# Side-chain replacements in a nanobody against elongation factor 1-beta

The target was archaeal elongation factor 1-beta: MGKVAVSFKVMPSDETKDLVAIEKGLKEDLSKNYTLGKSSIEELAFGIKVLKLIVIMGDEGGLVDSVEQRIRSFQDVGEVEVEEVSLIS

The starting nanobody, numbered sequentially and not by an antibody scheme: QVQLVESGGGLVQAGGSLRLSCAASGSISRIFMMGWYRQAPGKERELVAAIFGRDIIKYADSVKGRFTISRDNAKNTVYLQMNSLKPEDTAVYYCNFEARGSGSEDERLHDYWGKGTPVTVSS

In silico complex, binder last:
Amino acid sequence: MGKVAVSFKVMPSDETKDLVAIEKGLKEDLSKNYTLGKSSIEELAFGIKVLKLIVIMGDEGGLVDSVEQRIRSFQDVGEVEVEEVSLIS
Amino acid sequence: QVQLVESGGGLVQAGGSLRLSCAASGSISRIFMMGWYRQAPGKERELVAAIFGRDIIKYADSVKGRFTISRDNAKNTVYLQMNSLKPEDTAVYYCNFEARGSGSEDERLHDYWGKGTPVTVSS
């Protein structure tokens, strides 16, 4: 079975929410079941920032959507979308 | 296939108002960002106003207090109300959506751009 690295782009529910705290919470939660890759907090424009987080998972159908929904349900997360999916041997 | 269609541009006297609209045709399921850019002759394209995520709205300093961005999620449409227009607002205005197209095979965010709508503000 192949594995994929999925890059998620995560926006807080509003400007008052702390992306550093969101990053920490997501890493603690997701690392229970997934290998995590690089994460970073990056600026989009006008001082607005997003969290980018790589989660390594199997290439089974529906798994990307399942992880996306778990991230979307996390406290203070406003939007999450898949930015990139890359095969890992 | 998603296409963005701008409307509402034109020629207006300084101090006047215009309302730009940008509607997405085709299947868009989730919108991460909606924005208006402009490009004046000889200048780089600049972000003028944007809605990030659910409700985070930002403006360039040069338009703050004069322009208002808004949206209609049911119609996948973004608007830019442009008041107190100045000659330096003269540019081609482009809308941009960062969004996921509806479709079983394409789960990723894509950037969609309109063709632009010219705005000329005369003194």
């Amino acid at each position: 079975m192949g594995k994929v690295a999925v890059s998620f782009k995560v926006m807080p529910s509003d400007e008052t929410k702390d992306l550093v705290a969101i990053e920490k919470g997501l890493k603690e939660d997701l690392s229970k079941n997934y290998t995590l890759g690089k994460s970073s907090i990056e600026e989009l424009a006008f001082g607005i920032k997003v969290l980018k987080l790589i989660v390594i998972m199997g290439d089974e159908g529906g798994l990307v959507d399942s992880v996306e929904q778990r991230i979307r349900s996390f406290q203070d997360v406003g939007e999450v979308e898949v930015e990139e999916v890359s095969l890992i041997s | 296939q998603v296409q963005l269609v701008e409307s509402g541009g034109g020629l207006v006297q300084a101090g006047g108002s215009l309302r730009l609209s940008c509607a997405a045709s085709g299947s868009i399921s989730r919108i991460f960002m909606m924005g208006w850019y402009r490009q004046a002759p000889g200048k780089e394209r600049e972000l003028v106003a944007a809605i990030f995520g659910r409700d985070i709205i930002k403006y360039a300093d040069s338009v703050k207090g004069r322009f208002t961005i808004s949206r209609d999620n049911a119609k996948n449409t973004v608007y830019l109300q442009m008041n107190s227009l100045k000659p330096e607002d003269t540019a081609v205005y482009y809308c941009n959506f960062e969004a996921r197209g509806s479709g079983s095979e394409d789960e990723r965010l894509h950037d969609y751009w309109g063709k632009g709508t010219p705005v000329t503000v005369s003194s």

All structures and outcomes were computed, and none was measured in an experiment.

## Trial 1: Lys30, Ser53 and Asp109

The nanobody received lysine in place of Arg30, serine in place of Gly53 and aspartate in place of Leu109. Arg30, in CDR1, had formed salt bridges with target Glu79 and Glu81, while Gly53, in CDR2, grazed target Met11 and Glu79. Leu109, in CDR3, had rested on target Glu81 and shared a backbone hydrogen bond with target Val82.

The variant scored far below the parent sequence, here the starting design, and had no reliable pose. Aspartate may have been repelled by Glu81, although the three effects could not be separated.

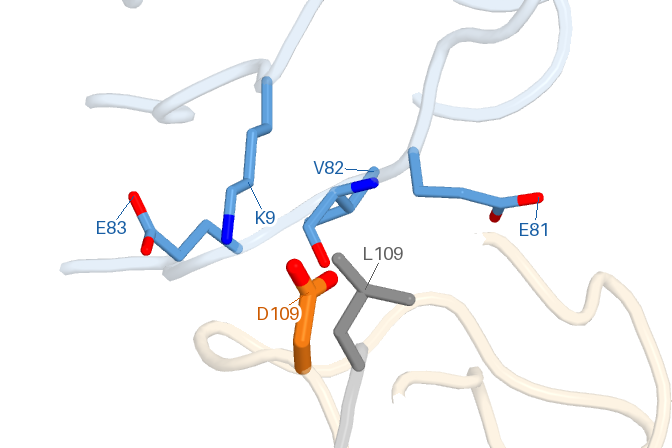
Aspartate in place of Leu109, overlaid on the parent's pose near target Lys9, Glu81, Val82 and Glu83, with the old side chain gray, the new one orange and target residues blue. The close-ups each come from a single predicted structure, whose polar contacts are dashed; the text counts only contacts that most of the models share.

## Trial 2: Ile30 and Glu55

Isoleucine in place of the salt-bridging Arg30 was paired with glutamate in place of Asp55, a CDR2 residue with no lasting target contact.

This pair scored below the parent. Ile30 still lay against target Glu81 but could form no salt bridges, and Glu55 made no steady contact. Losing a positive charge beside acidic residues was the likelier cause.

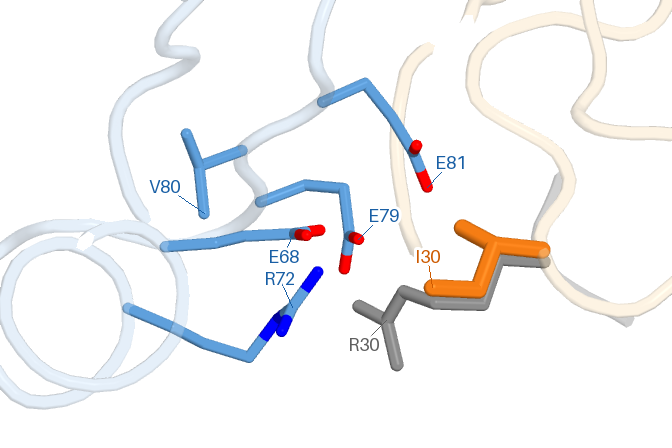
Isoleucine in place of Arg30, with target Glu68, Arg72, Glu79 and Glu81.

## Trial 3: Val52 and Asp53

CDR2 took valine in place of Phe52 and aspartate in place of Gly53. The phenylalanine had lain against a hydrophobic patch of target Met11, Leu44 and Ile48.

The result fell far below the parent, with no dependable model of the complex. Valine may have covered too little of the patch, or aspartate may have been unwelcome near target Glu79.

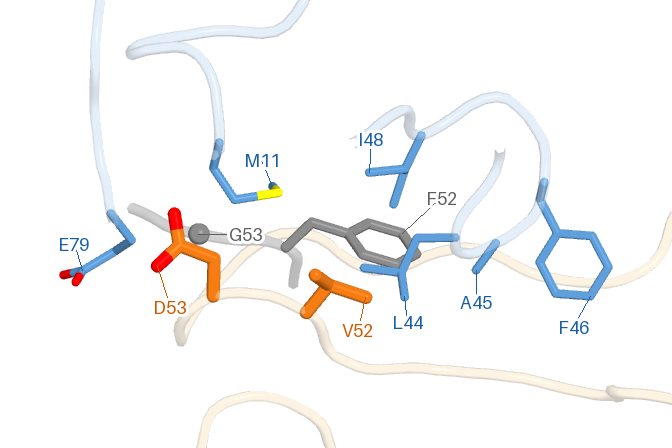
Valine in place of Phe52 and aspartate in place of Gly53, with target Met11, Leu44, Ile48 and Glu79.

## Trial 4: Thr53, Phe98 and Ser100

This trial combined threonine in place of Gly53, phenylalanine in place of Glu98 and serine in place of Arg100. The last two positions, in CDR3, had supplied salt bridges: Glu98 to target Lys9, and Arg100 to target Glu68 and Glu81.

The combination scored far below the parent and could not be placed with confidence. Removing complementary charges probably hurt, though threonine may have contributed.

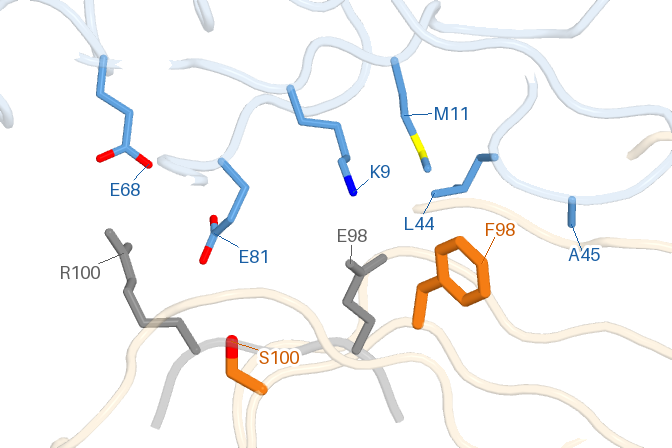
Phenylalanine in place of Glu98 and serine in place of Arg100, with target Lys9, Glu68 and Glu81.

## Trial 5: Phe33 and Leu107

Phenylalanine in place of Met33 accompanied leucine in place of Glu107. Met33, in CDR1, had no steady target contact, and Glu107, in CDR3, sat near the similarly charged target Asp65.

The design scored above the parent and became the new parent sequence. Leu107 settled against Val64 on a target helix and Phe33 made no stable contact, while the nanobody's Arg100 lost its salt bridge to target Glu81. Trading repulsion for hydrophobic contact plausibly helped, but an indirect effect of Phe33 remained possible.

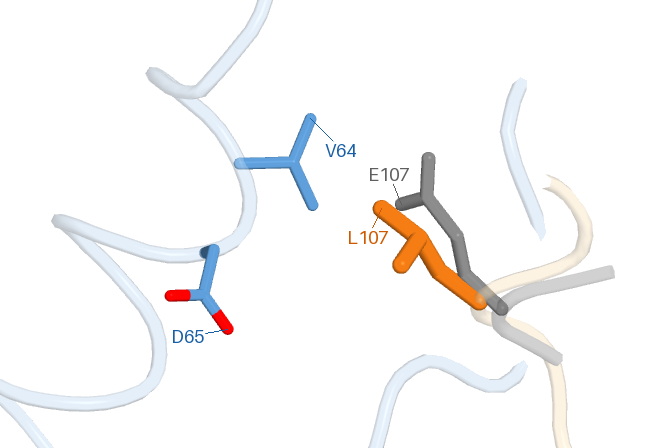
Leucine in place of Glu107, with target Val64 and Asp65.

## Trial 6: Gln54, Asn56 and Met59

CDR2 received glutamine in place of Arg54, asparagine in place of Ile56 and methionine in place of Tyr59. Arg54 had hydrogen-bonded to the backbone of target Gly78. Ile56 had touched target Met11, Asp14 and Ile48, and Tyr59 had only brushed target Phe46.

Together they scored far below the parent, leaving the pose uncertain. Polar asparagine may have suited Met11 and Ile48 poorly, but no replacement was isolated.

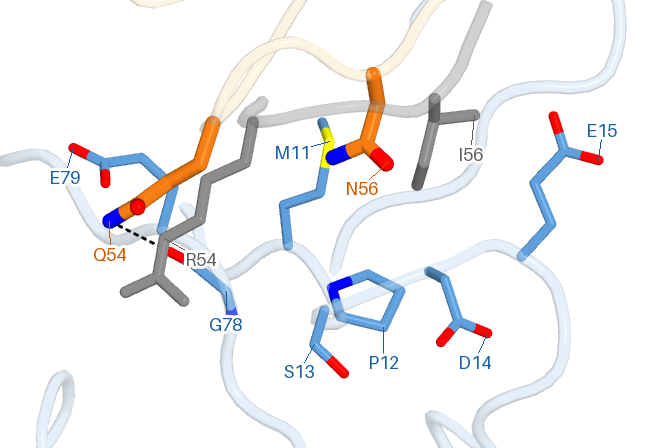
Asparagine in place of Ile56 and glutamine in place of Arg54, with target Met11, Asp14, Gly78 and Glu79.

## Trial 7: Tyr53

The sole replacement was tyrosine in place of Gly53, which had scarcely reached target Met11 and Glu79.

It scored below the parent. Tyr53 pressed against both residues and hydrogen-bonded to the backbone of target Pro12, and CDR3 gained contacts with target Asp65 and Val85. However, the nanobody's Phe52 and Ile56 lost Met11, and its Arg30 no longer lay against target Glu81. The ring apparently displaced its neighbors, suggesting little spare room here.

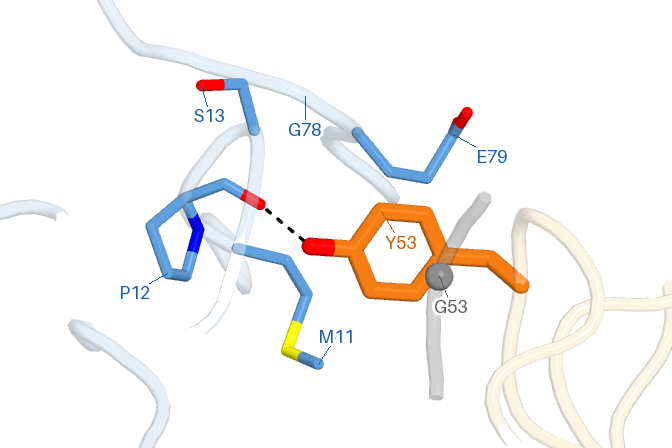
Tyrosine in place of Gly53, with target Met11, Pro12 and Glu79.

## Trial 8: Gly56

Glycine in place of Ile56 removed the side chain that met target Met11, Asp14 and Ile48.

This variant scored far below the parent and yielded no trustworthy pose. Lost hydrophobic contact, a more flexible CDR2 or both could have been responsible.

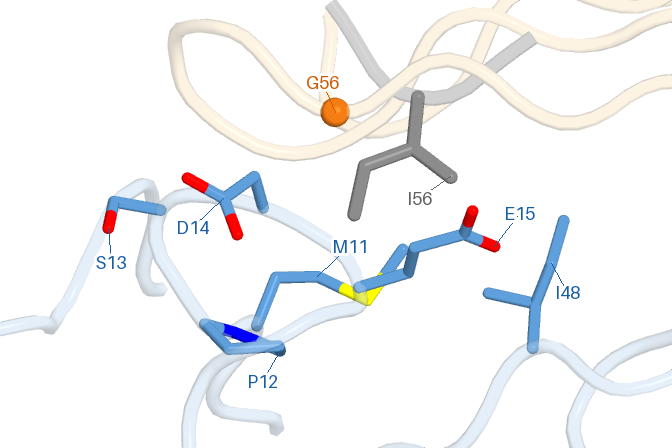
Glycine in place of Ile56, with target Met11, Asp14 and Ile48.

## Trial 9: Leu56, Ser58 and Lys98

Leucine in place of Ile56 came with serine in place of Lys58 and lysine in place of Glu98. Lys58, in CDR2, had paired with target Glu15 and lain along target Phe46 and Ile48. Glu98 had paired with target Lys9.

The set ended below the parent. Leu56 additionally reached target Pro12 and Glu15, and Ser58 hydrogen-bonded to the Phe46 backbone, but Lys98 found no steady partner. The nanobody's Phe32 also lost target Lys9 and Met11. The broken salt bridges probably helped outweigh the new contacts.

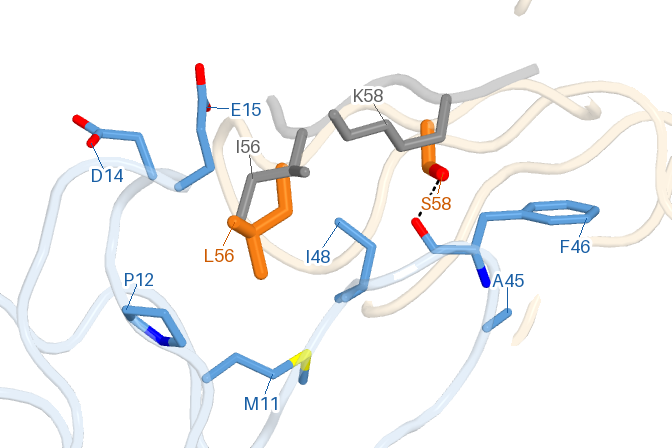
Leucine in place of Ile56 and serine in place of Lys58, with target Met11, Glu15, Phe46 and Ile48.

## Trial 10: Gly59

The nanobody took glycine in place of Tyr59, whose contact with target Phe46 had been marginal.

The design scored far below the parent, without a credible pose. So faint a contact did not explain this; tyrosine may instead have supported the nanobody's own structure.

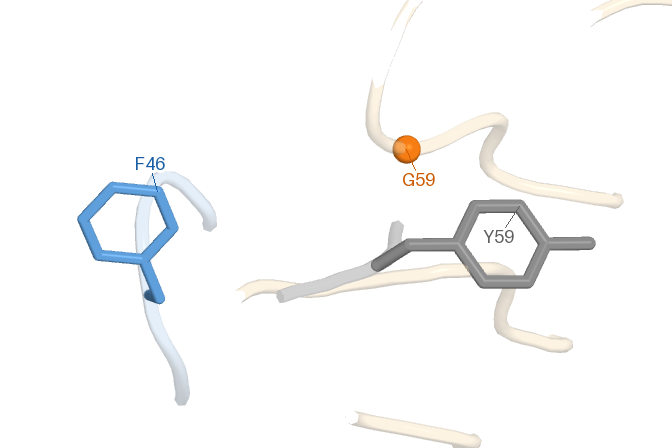
Glycine in place of Tyr59, with target Phe46.

## Trial 11: Lys30 and Trp56

Lysine in place of Arg30 was tested with tryptophan in place of Ile56. In this parent, Arg30 formed a salt bridge with target Glu68, and Ile56 still met target Met11, Asp14 and Ile48.

The parent scored above this variant. Trp56 extended to target Pro12 and hydrogen-bonded to target Glu15, whereas Lys30 missed Glu68 and remained near the positive target Arg72. Lysine may have lacked arginine's reach, or tryptophan may have fitted poorly despite its added contacts.

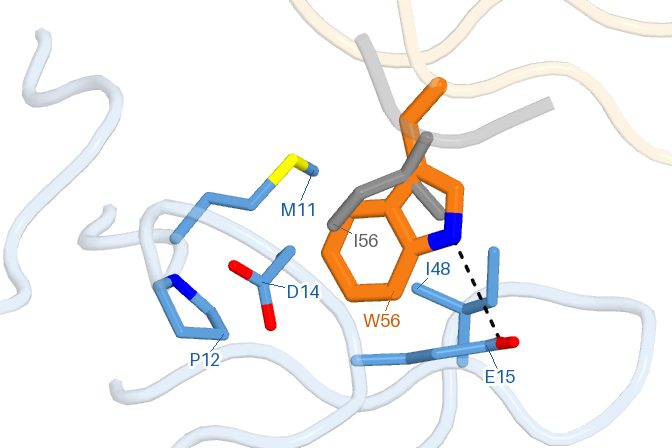
Tryptophan in place of Ile56, with target Met11, Pro12, Asp14, Glu15 and Ile48.

## Trial 12: Trp52, Gln54 and Glu55

CDR2 received tryptophan in place of Phe52, glutamine in place of Arg54 and glutamate in place of Asp55. Phe52 had covered target Met11, Leu44, Ala45, Phe46 and Ile48. Arg54 had bonded to the target's Gly78 backbone, and Asp55 had no regular partner.

Scoring above the parent, this variant succeeded it. Trp52 covered the same residues, Gln54 merely grazed target Glu79, and Glu55 approached the similarly charged target Asp14. Elsewhere, the nanobody's Arg100 gained a salt bridge with target Asp65, and its Ile56 lost Met11. The larger ring may have filled the patch more completely, although its share of the gain was unresolved.

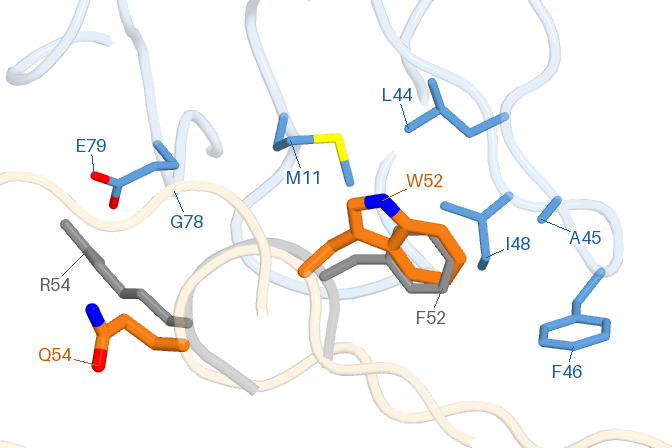
Tryptophan in place of Phe52 and glutamine in place of Arg54, with target Met11, Leu44, Phe46, Ile48 and Gly78.

## Trial 13: Ile32 and Arg109

Isoleucine in place of Phe32 was combined with arginine in place of Leu109. Phe32, in CDR1, had spanned target Lys9, Met11, Glu79 and Glu81, while Leu109 adjoined target Glu81 and Val82.

The pair landed far below the parent, and no convincing pose emerged. Isoleucine may have been a poor substitute for a flat ring across the target's strands, or arginine may have been too bulky.

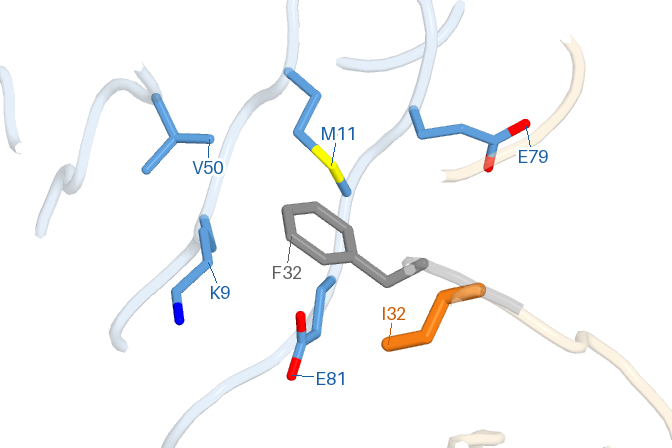
Isoleucine in place of Phe32, with target Lys9, Met11, Glu79 and Glu81.

## Trial 14: Ile30

Isoleucine in place of Arg30 returned, now alone. The arginine had paired with target Glu68 and lain against target Arg72 and Glu81.

The replacement scored far below the parent. Ile30 retained only the Glu81 contact, suggesting that arginine's length and salt bridge had outweighed any repulsion from Arg72.

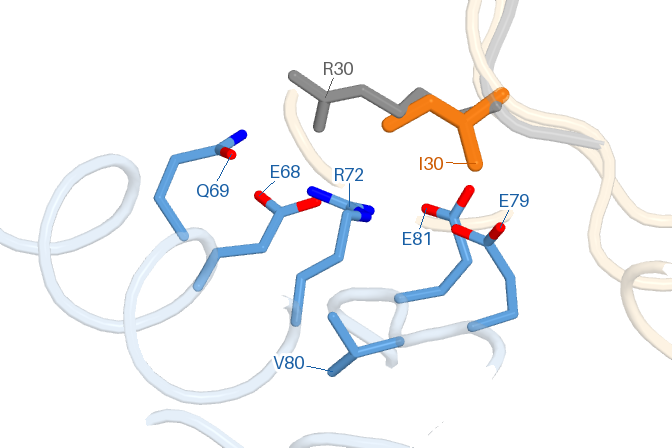
Isoleucine in place of Arg30, with target Glu68, Arg72, Glu79 and Glu81.

## Trial 15: Pro32

Proline in place of Phe32 removed the ring lying across target Lys9, Met11, Glu79 and Glu81.

The variant came in below the parent. Pro32 reached only Glu81, with which the nanobody's Arg30 gained a salt bridge. That apparently failed to offset the lost coverage, and proline may also have constrained CDR1.

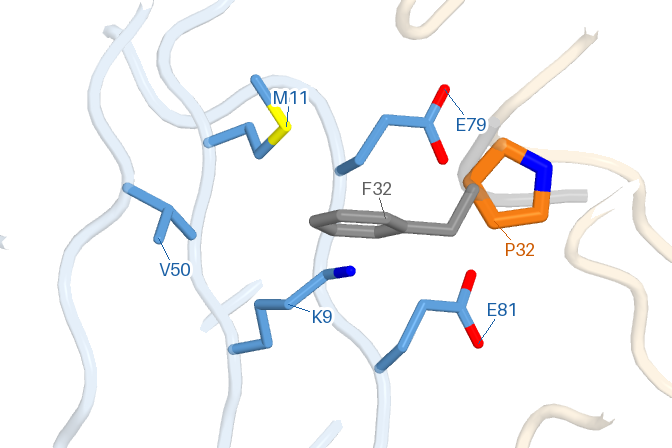
Proline in place of Phe32, with target Lys9, Met11, Glu79 and Glu81.

## Trial 16: Ser109

CDR3 took serine in place of Leu109, which had leaned on target Glu81 and hydrogen-bonded, backbone to backbone, with target Val82.

This design scored above the parent and was kept. Ser109 preserved those interactions and added a hydrogen bond to Glu81. The nanobody's Phe32 gained target Val80 and its Ile56 gained target Glu15, although Arg30 left Glu81 and Glu98 drew near that like charge. A small, neutral hydrogen-bond donor probably suited the carboxylate better than leucine had.

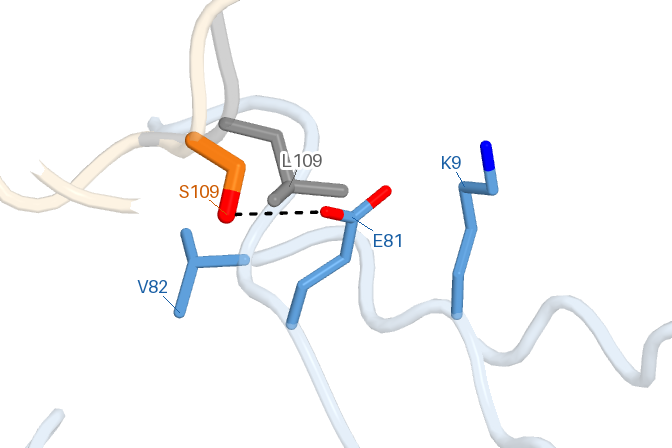
Serine in place of Leu109, with target Lys9, Glu81 and Val82.

## The final design

The best design carried Phe33 and Leu107 from trial 5, Trp52, Gln54 and Glu55 from trial 12, and Ser109 from trial 16. It scored far above the starting nanobody and had a confidently predicted interface.

Its sequence was: QVQLVESGGGLVQAGGSLRLSCAASGSISRIFFMGWYRQAPGKERELVAAIWGQEIIKYADSVKGRFTISRDNAKNTVYLQMNSLKPEDTAVYYCNFEARGSGSEDLRSHDYWGKGTPVTVSS

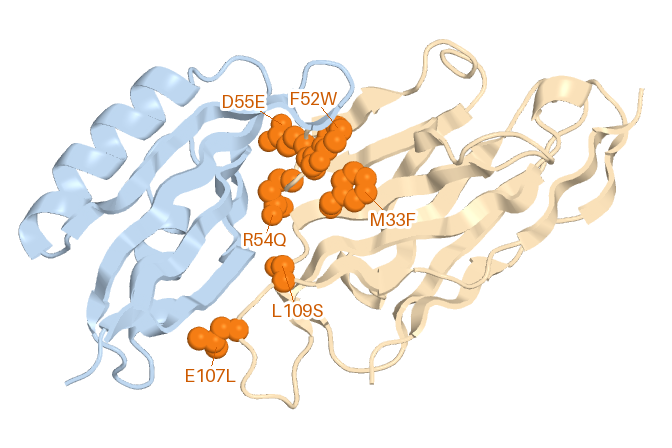
The final complex, with the target pale blue, the nanobody pale orange and side chains that differ from the start shown as orange spheres.

## What the target wanted from a binder

The predictions favored broad hydrophobic coverage: Phe32 across the target's strands, a large aromatic at nanobody position 52 over target Met11, Leu44, Phe46 and Ile48, and Ile56 beside it. Framework residues Leu47 and Ala60 also met target Phe46.

Around this core they favored complementary charges, pairing nanobody Arg30, Lys58, Glu98 and Arg100 with target Glu68, Glu15, Lys9 and Asp65, respectively. They also favored a small hydrogen-bond donor at position 109, facing target Glu81 with its backbone bonded to Val82, and, less certainly, a hydrophobic residue at 107 against target Val64.

The replacements to avoid, on single-change predictions, were isoleucine at 30, proline at 32, tyrosine at 53 and glycine at 56 or 59. Every variant that replaced Gly53 or put a charge at 109 scored below its parent, though mostly alongside other changes. Extra contacts were no guarantee of a better prediction when established ones were lost.